# Nanobody variants against the ACB domain of mouse acyl-CoA-binding domain-containing protein 5

Target sequence: YETRFEAAVKVIQSLPKNGSFQPTNEMMLKFYSFYKQATEGPCKLSRPGFWDPIGRYKWDAWSSLGDMTKEEAMIAYVEEMKKIIETMPM

Starting nanobody sequence: EVQLVESGGRLVRTGGSLRLSCAASGFTIPPYQYGWFRQAPGKEREVVAAIKVKTGSTWHADFVKGRFTISRDNAKNTVYLQMNSLKPEDTAVYYCAALVILPGLRPETYWGQGTQVTVSS

All structures and binding effects here are computed rather than measured, and may be mistaken.

## L99→W/T109→D

Relative to the starting nanobody, the first template, L99→W/T109→D is predicted to be strongly deleterious. Binder L99 rests against target W51 and P53, while binder T109 touches and hydrogen-bonds to W51. The variant has no reliable pose, but tryptophan may crowd this site, and aspartate may be costly to bury beside an indole.

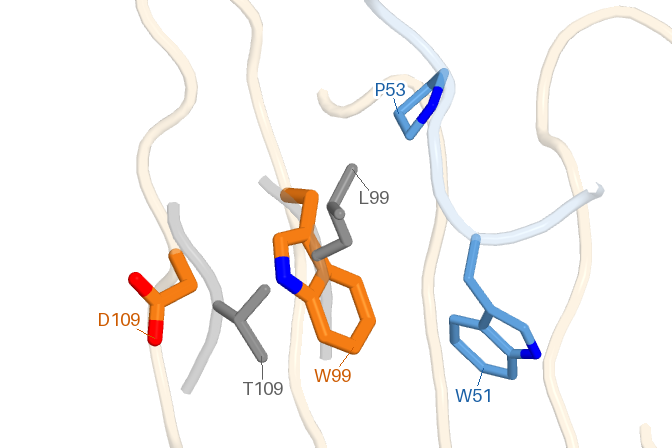
L99→W/T109→D near target W51 and P53, with old side chains gray, new ones orange and target residues blue. The close-ups each come from a single predicted structure, whose polar contacts are dashed; a bond that most other predictions lack is treated as absent in the text.

## Y32→A

Predicted affinity decreases with Y32→A. The binder's tyrosine lies against target P53 and hydrogen-bonds to target Y57. Alanine has neither ring nor hydroxyl, which probably explains the loss, although the variant's placement is uncertain.

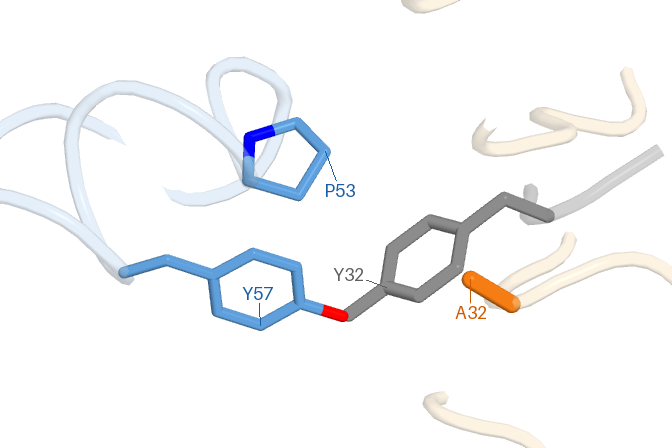
Y32→A beside target P53 and Y57.

## P103→R

P103→R is predicted to be neutral. This CDR3 proline makes no lasting contact, whereas arginine reaches target Q22. Touching that polar side chain apparently adds little, and the template is unchanged.

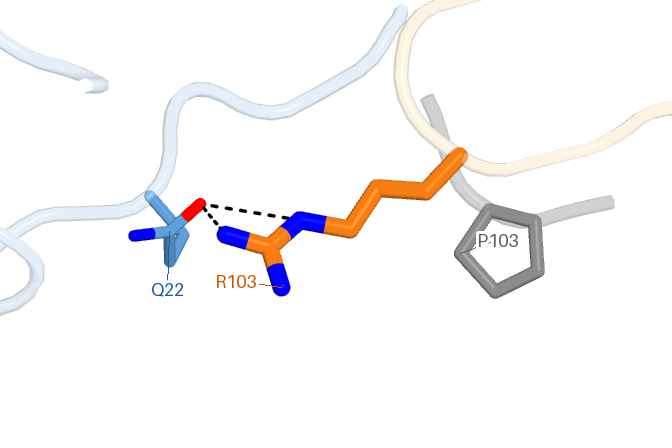
P103→R with target Q22.

## K52→Y/L99→H

K52→Y/L99→H comes out far behind in the prediction. In the template, binder K52 lies along target F50, and binder L99 meets target W51 and P53. Polar histidine may suit that nonpolar surface poorly, but no dependable pose emerges, and the tyrosine could also be responsible.

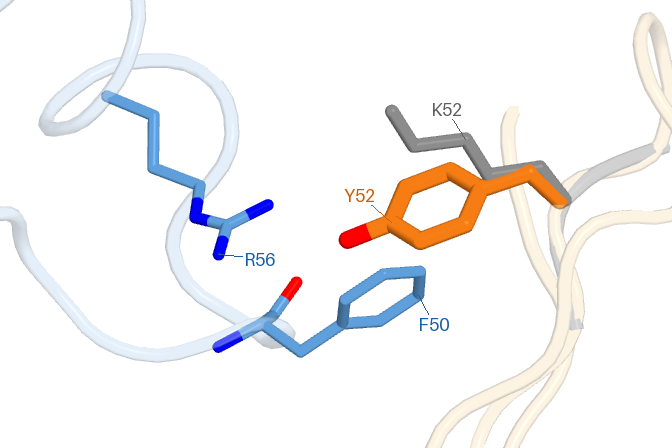
K52→Y, superimposed on the template's pose, near target F50 and R56.

## A98→F/I101→A

With A98→F/I101→A, predicted affinity decreases sharply. Binder A98 only grazes target W51, while binder I101 sits against target I54. The variant cannot be placed reliably. Shortening isoleucine plausibly removes hydrophobic contact, and phenylalanine may distort the base of CDR3.

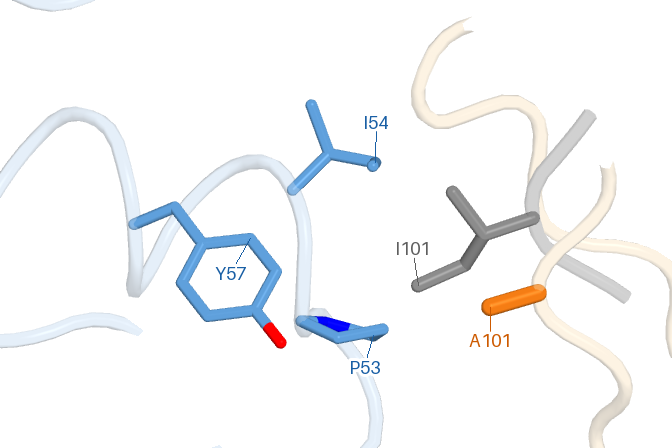
I101→A facing target P53, I54 and Y57.

## A98→L/L105→Q

A98→L/L105→Q comes out level in the prediction and is not retained. Binder L98 remains marginal to target W51, and binder Q105 keeps leucine's contacts with target N25 and I54. Glutamine seems long enough to stand in at this partly polar site.

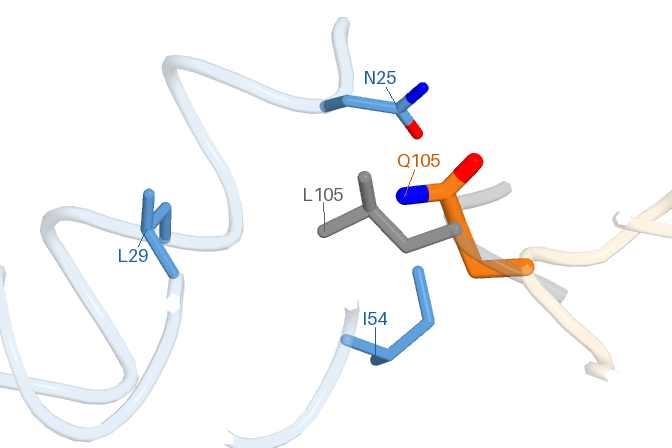
L105→Q among target N25, L29 and I54.

## Y32→H/Q33→L

Y32→H/Q33→L is predicted to be beneficial and becomes the template. In CDR1, H32 stays against target P53 but lacks tyrosine's hydrogen bond to target Y57. Binder L33 gives up glutamine's hydrogen bond to the target F50 backbone, keeps contact with F50 and W51, and adds P53. Elsewhere, binder I101 gains target Y57, while binder T109 loses its packing against W51.

Fuller nonpolar coverage of this hydrophobic patch may outweigh the lost hydrogen bonds, though neither mutation can be credited separately.

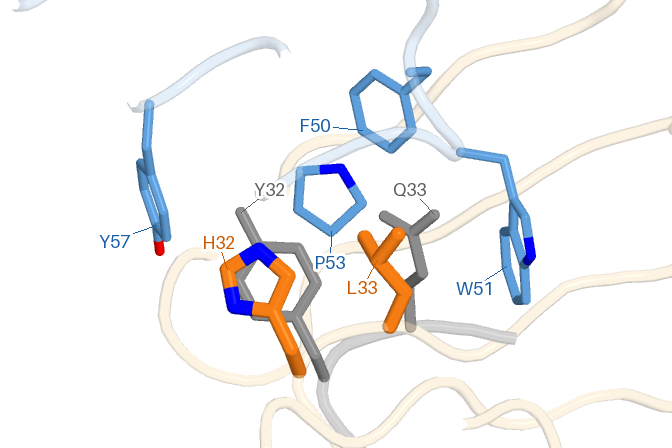
Y32→H/Q33→L against target F50, W51, P53 and Y57.

## K52→N/S57→I

Predicted affinity is essentially unchanged by K52→N/S57→I, so the template stands. Asparagine removes a positive charge near target R56 but largely withdraws from target F50. Isoleucine settles against F50, which serine only brushed. These effects may offset one another, or each may be small.

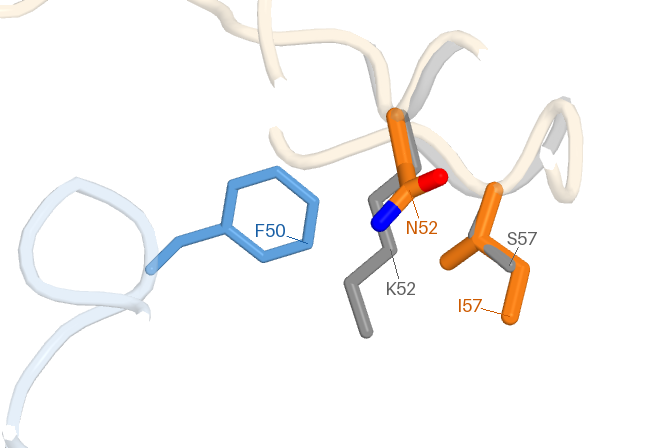
K52→N/S57→I around target F50.

## A50→F/L105→M

A50→F/L105→M is predicted to be highly deleterious. Binder A50 fits against target F50 and W51, and binder L105 meets target N25, L29 and I54. No trustworthy pose results. Since methionine is close to leucine in size, the likelier cause is a large ring where only a methyl group sat.

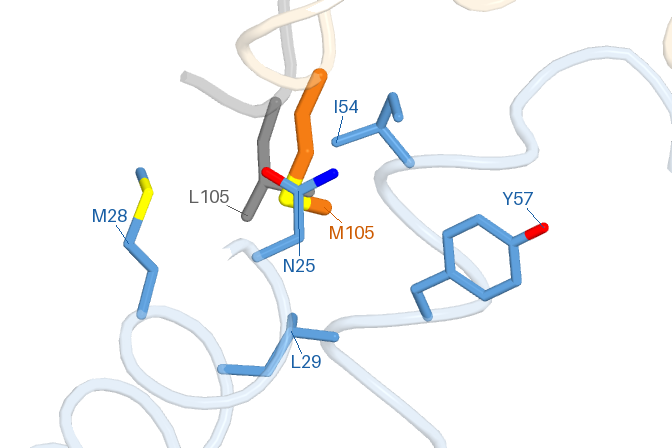
L105→M with target N25, M28, L29, I54 and Y57.

## A50→L/K52→L

The prediction puts A50→L/K52→L far behind the template. Replacing binder K52 removes its charge from beside target R56, as asparagine does without evident harm. Suspicion therefore falls on enlarging binder A50 against target F50 and W51, although no reliable structure confirms a clash.

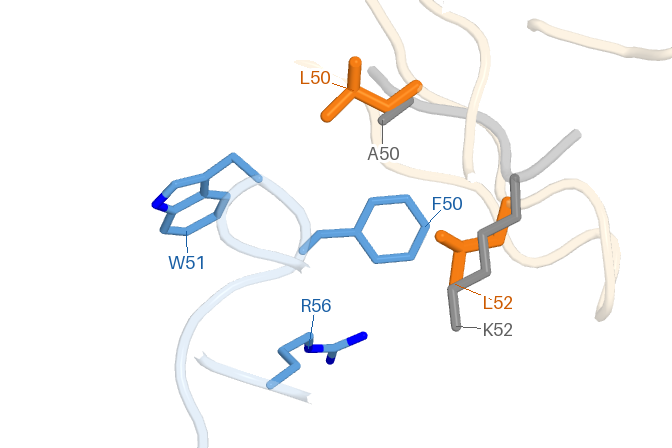
A50→L/K52→L near target F50, W51 and R56.

## K52→N/P103→R

Predicted affinity increases with K52→N/P103→R, and both mutations enter the template. Binder N52 again trades most of its contact with target F50 for relief from the like charge of target R56. Unlike proline, binder R103 hydrogen-bonds to the backbone of target Q22 and P23 and lies against Q22 and T24. Binder S57 also gains target F50, and the binder L102 backbone bonds to target N25.

Arginine's long reach and hydrogen-bond donors suit exposed loop carbonyls. Yet each mutation appears earlier in a neutral variant, so the benefit may depend on their pairing or on the surrounding sequence.

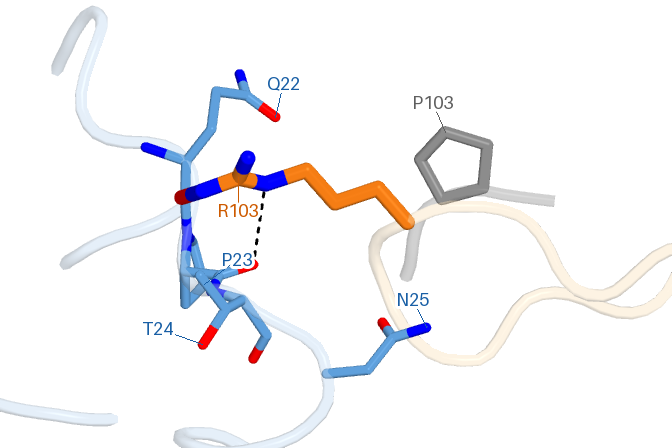
P103→R alongside target Q22, P23, T24 and N25.

## G35→E/A50→L

G35→E/A50→L produces a large decrease in predicted affinity. Binder G35 skims target W51, and binder A50 touches both that residue and target F50. The variant's pose is unresolved, but both mutations add bulk where the target's rings probably need room, and glutamate may also bury a charge.

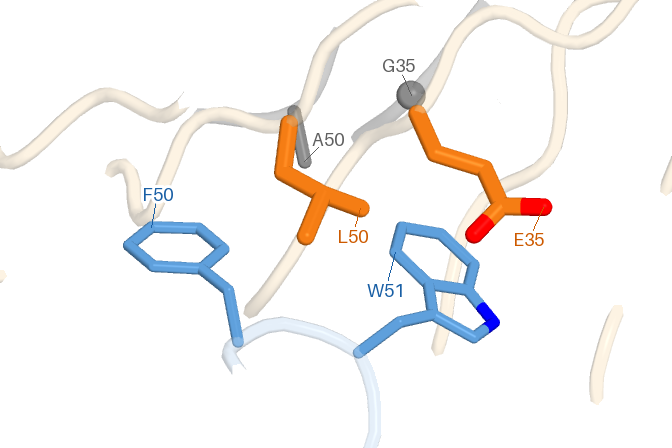
G35→E/A50→L, overlaid on the template's pose, with target F50 and W51.

## L33→F/I51→E

L33→F/I51→E falls far behind in the prediction. Binder L33 nestles among target F50, W51 and P53, whereas binder I51 hardly reaches F50. With no dependable pose, the cause is conjectural: phenylalanine may be too large, or glutamate may destabilize CDR2 at a position that usually faces the nanobody's core.

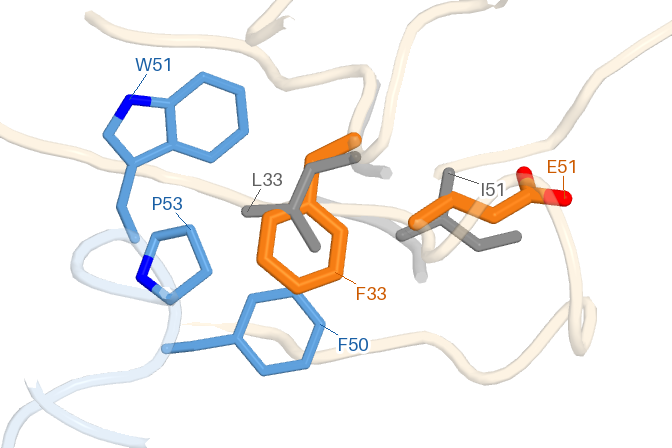
L33→F/I51→E beside target F50, W51 and P53.

## I101→V/R103→Y

I101→V/R103→Y is predicted to be deleterious. Binder I101 spans target P53, I54 and Y57, but the shorter valine keeps only I54. Binder Y103 still hydrogen-bonds to target Q22 and the P23 backbone, and exchanges arginine's packing against Q22 and T24 for target M28. Reduced coverage of the helix is a plausible cause, though the altered loop contacts may contribute.

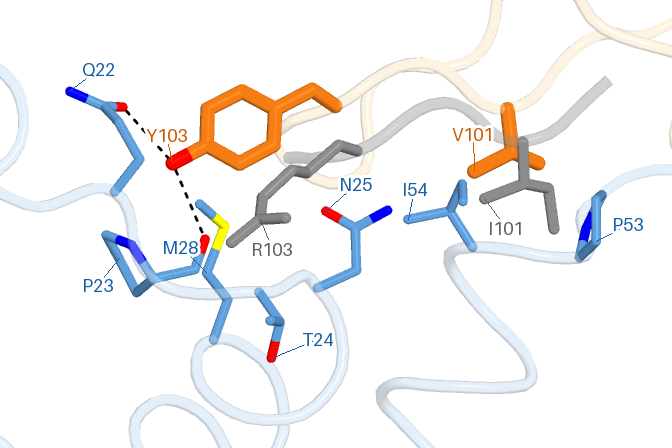
I101→V/R103→Y with target Q22, P23, T24, M28, P53 and I54.

## R103→L/L105→M

Predicted affinity decreases for R103→L/L105→M. Binder L103 cannot reproduce arginine's side-chain hydrogen bonds and loses steady contact with the target. Binder M105 preserves packing against target N25, M28, L29 and I54, but the backbone bonds from binder positions 102, 104 and 105 to N25 disappear. This suggests that the whole CDR3 tip is less well seated.

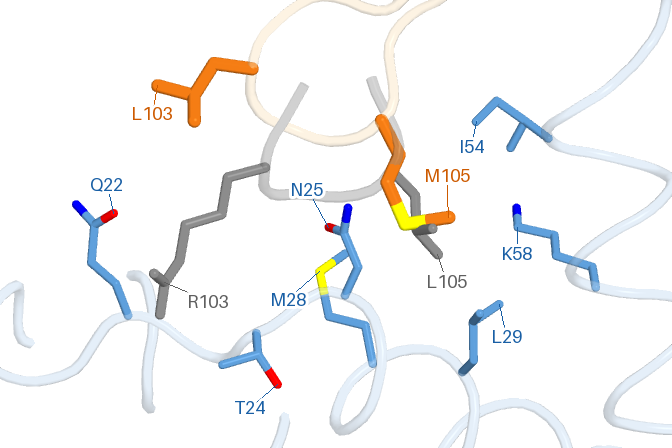
R103→L/L105→M near target Q22, T24, N25, M28, L29 and I54.

## L33→M/S57→I

L33→M/S57→I comes out behind in the prediction. Binder position 33 still meets target F50, W51 and P53, and position 57 still meets F50, so the contacts do not explain the result. Flexible methionine may simply fit less snugly than leucine.

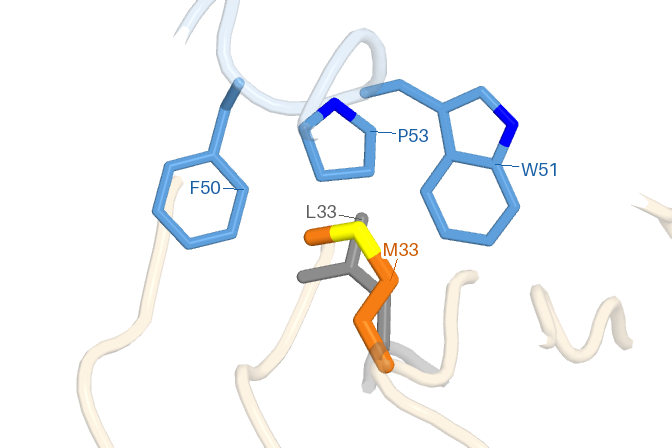
L33→M against target F50, W51 and P53.

## L105→T

The single mutation L105→T is predicted to be deleterious. Leucine covers target N25, M28, L29 and I54 and bonds to N25 through its backbone, whereas threonine merely brushes N25 and I54. Hydrogen bonds from binder L102 to N25 and from binder R103 to the target Q22 backbone also vanish, although binder T109 regains target W51. A short, β-branched side chain seems unable to anchor the loop.

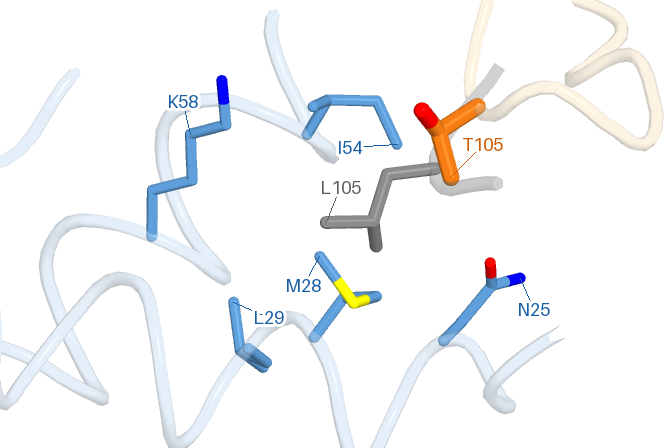
L105→T among target N25, M28, L29, I54 and K58.

## L102→F/L105→V

With L102→F/L105→V, predicted affinity decreases. Both binder positions lose their backbone hydrogen bonds to target N25. Phenylalanine finds no stable partner, valine touches only N25, and binder R103 loses packing and a backbone bond at target Q22. The resemblance to L105→T implicates the similarly shaped valine, without clearing phenylalanine.

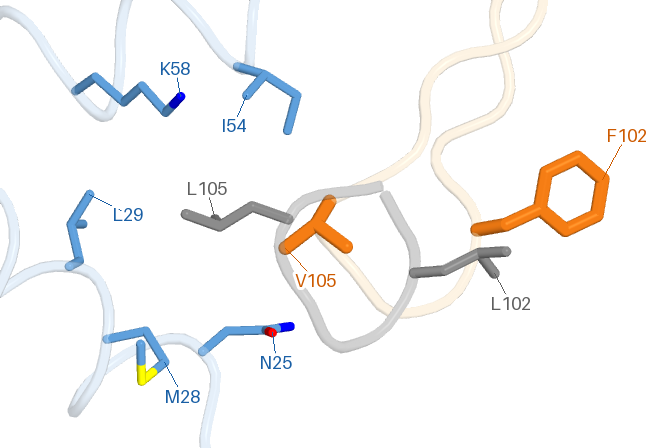
L102→F/L105→V with target N25, M28, L29, I54 and K58.

## P107→D

P107→D comes out ahead in the prediction and is carried forward. Like proline, aspartate rests against target I54, but it brings a negative charge close to target D52. Binder S57, R103 and L105 also lose packing against target F50, T24 and I54, respectively. These contacts do not account for the gain; removing proline may let CDR3 adopt a less strained conformation.

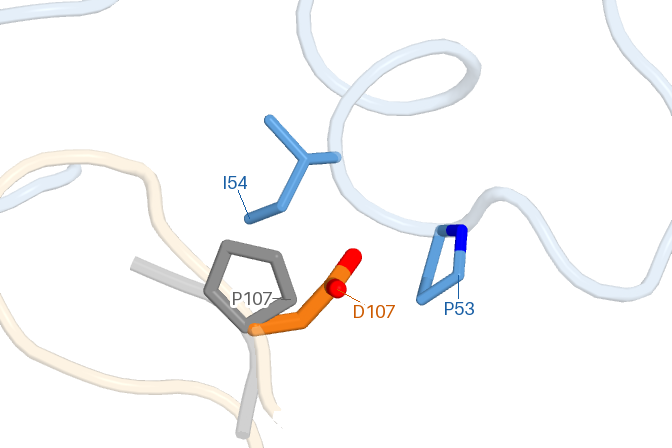
P107→D next to target P53 and I54.

## Y32→H/Q33→L/K52→N/P103→R/P107→D

The best design overall carries these five mutations. It comes out far ahead of the starting nanobody in the prediction, with a confidently modelled interface.

Final sequence: EVQLVESGGRLVRTGGSLRLSCAASGFTIPPHLYGWFRQAPGKEREVVAAINVKTGSTWHADFVKGRFTISRDNAKNTVYLQMNSLKPEDTAVYYCAALVILRGLRDETYWGQGTQVTVSS

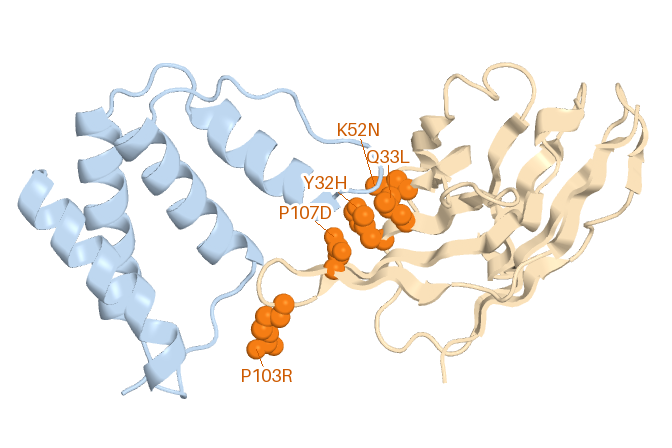
The final complex, with the target pale blue, the binder pale orange and side chains that differ from the start as orange spheres.

The predictions favor a hydrophobic cradle for target F50, W51 and P53, formed by binder L33, F37, A50, W59, A97 and L99. Around it, they favor a ring at binder position 32 against P53, threonine at 109 to hydrogen-bond with W51, and isoleucine at 101 to span target P53, I54 and Y57.

At the neighboring patch, they favor a CDR3 tip whose backbone hydrogen-bonds to target N25, with binder R103 reaching target Q22 and binder L105 covering target M28 and L29. Length may matter more than strict hydrophobicity at 105, since glutamine is tolerated in the starting background. Uncharged asparagine at binder position 52 is favored together with R103, and aspartate is preferred to proline at 107 for reasons that remain unclear.

The predictions argue against bulk at binder position 50, shortened side chains at 32, 101 or 105, and larger or charged residues within the cradle. Most of these warnings rest on paired mutations; only Y32→A and L105→T isolate a predicted loss.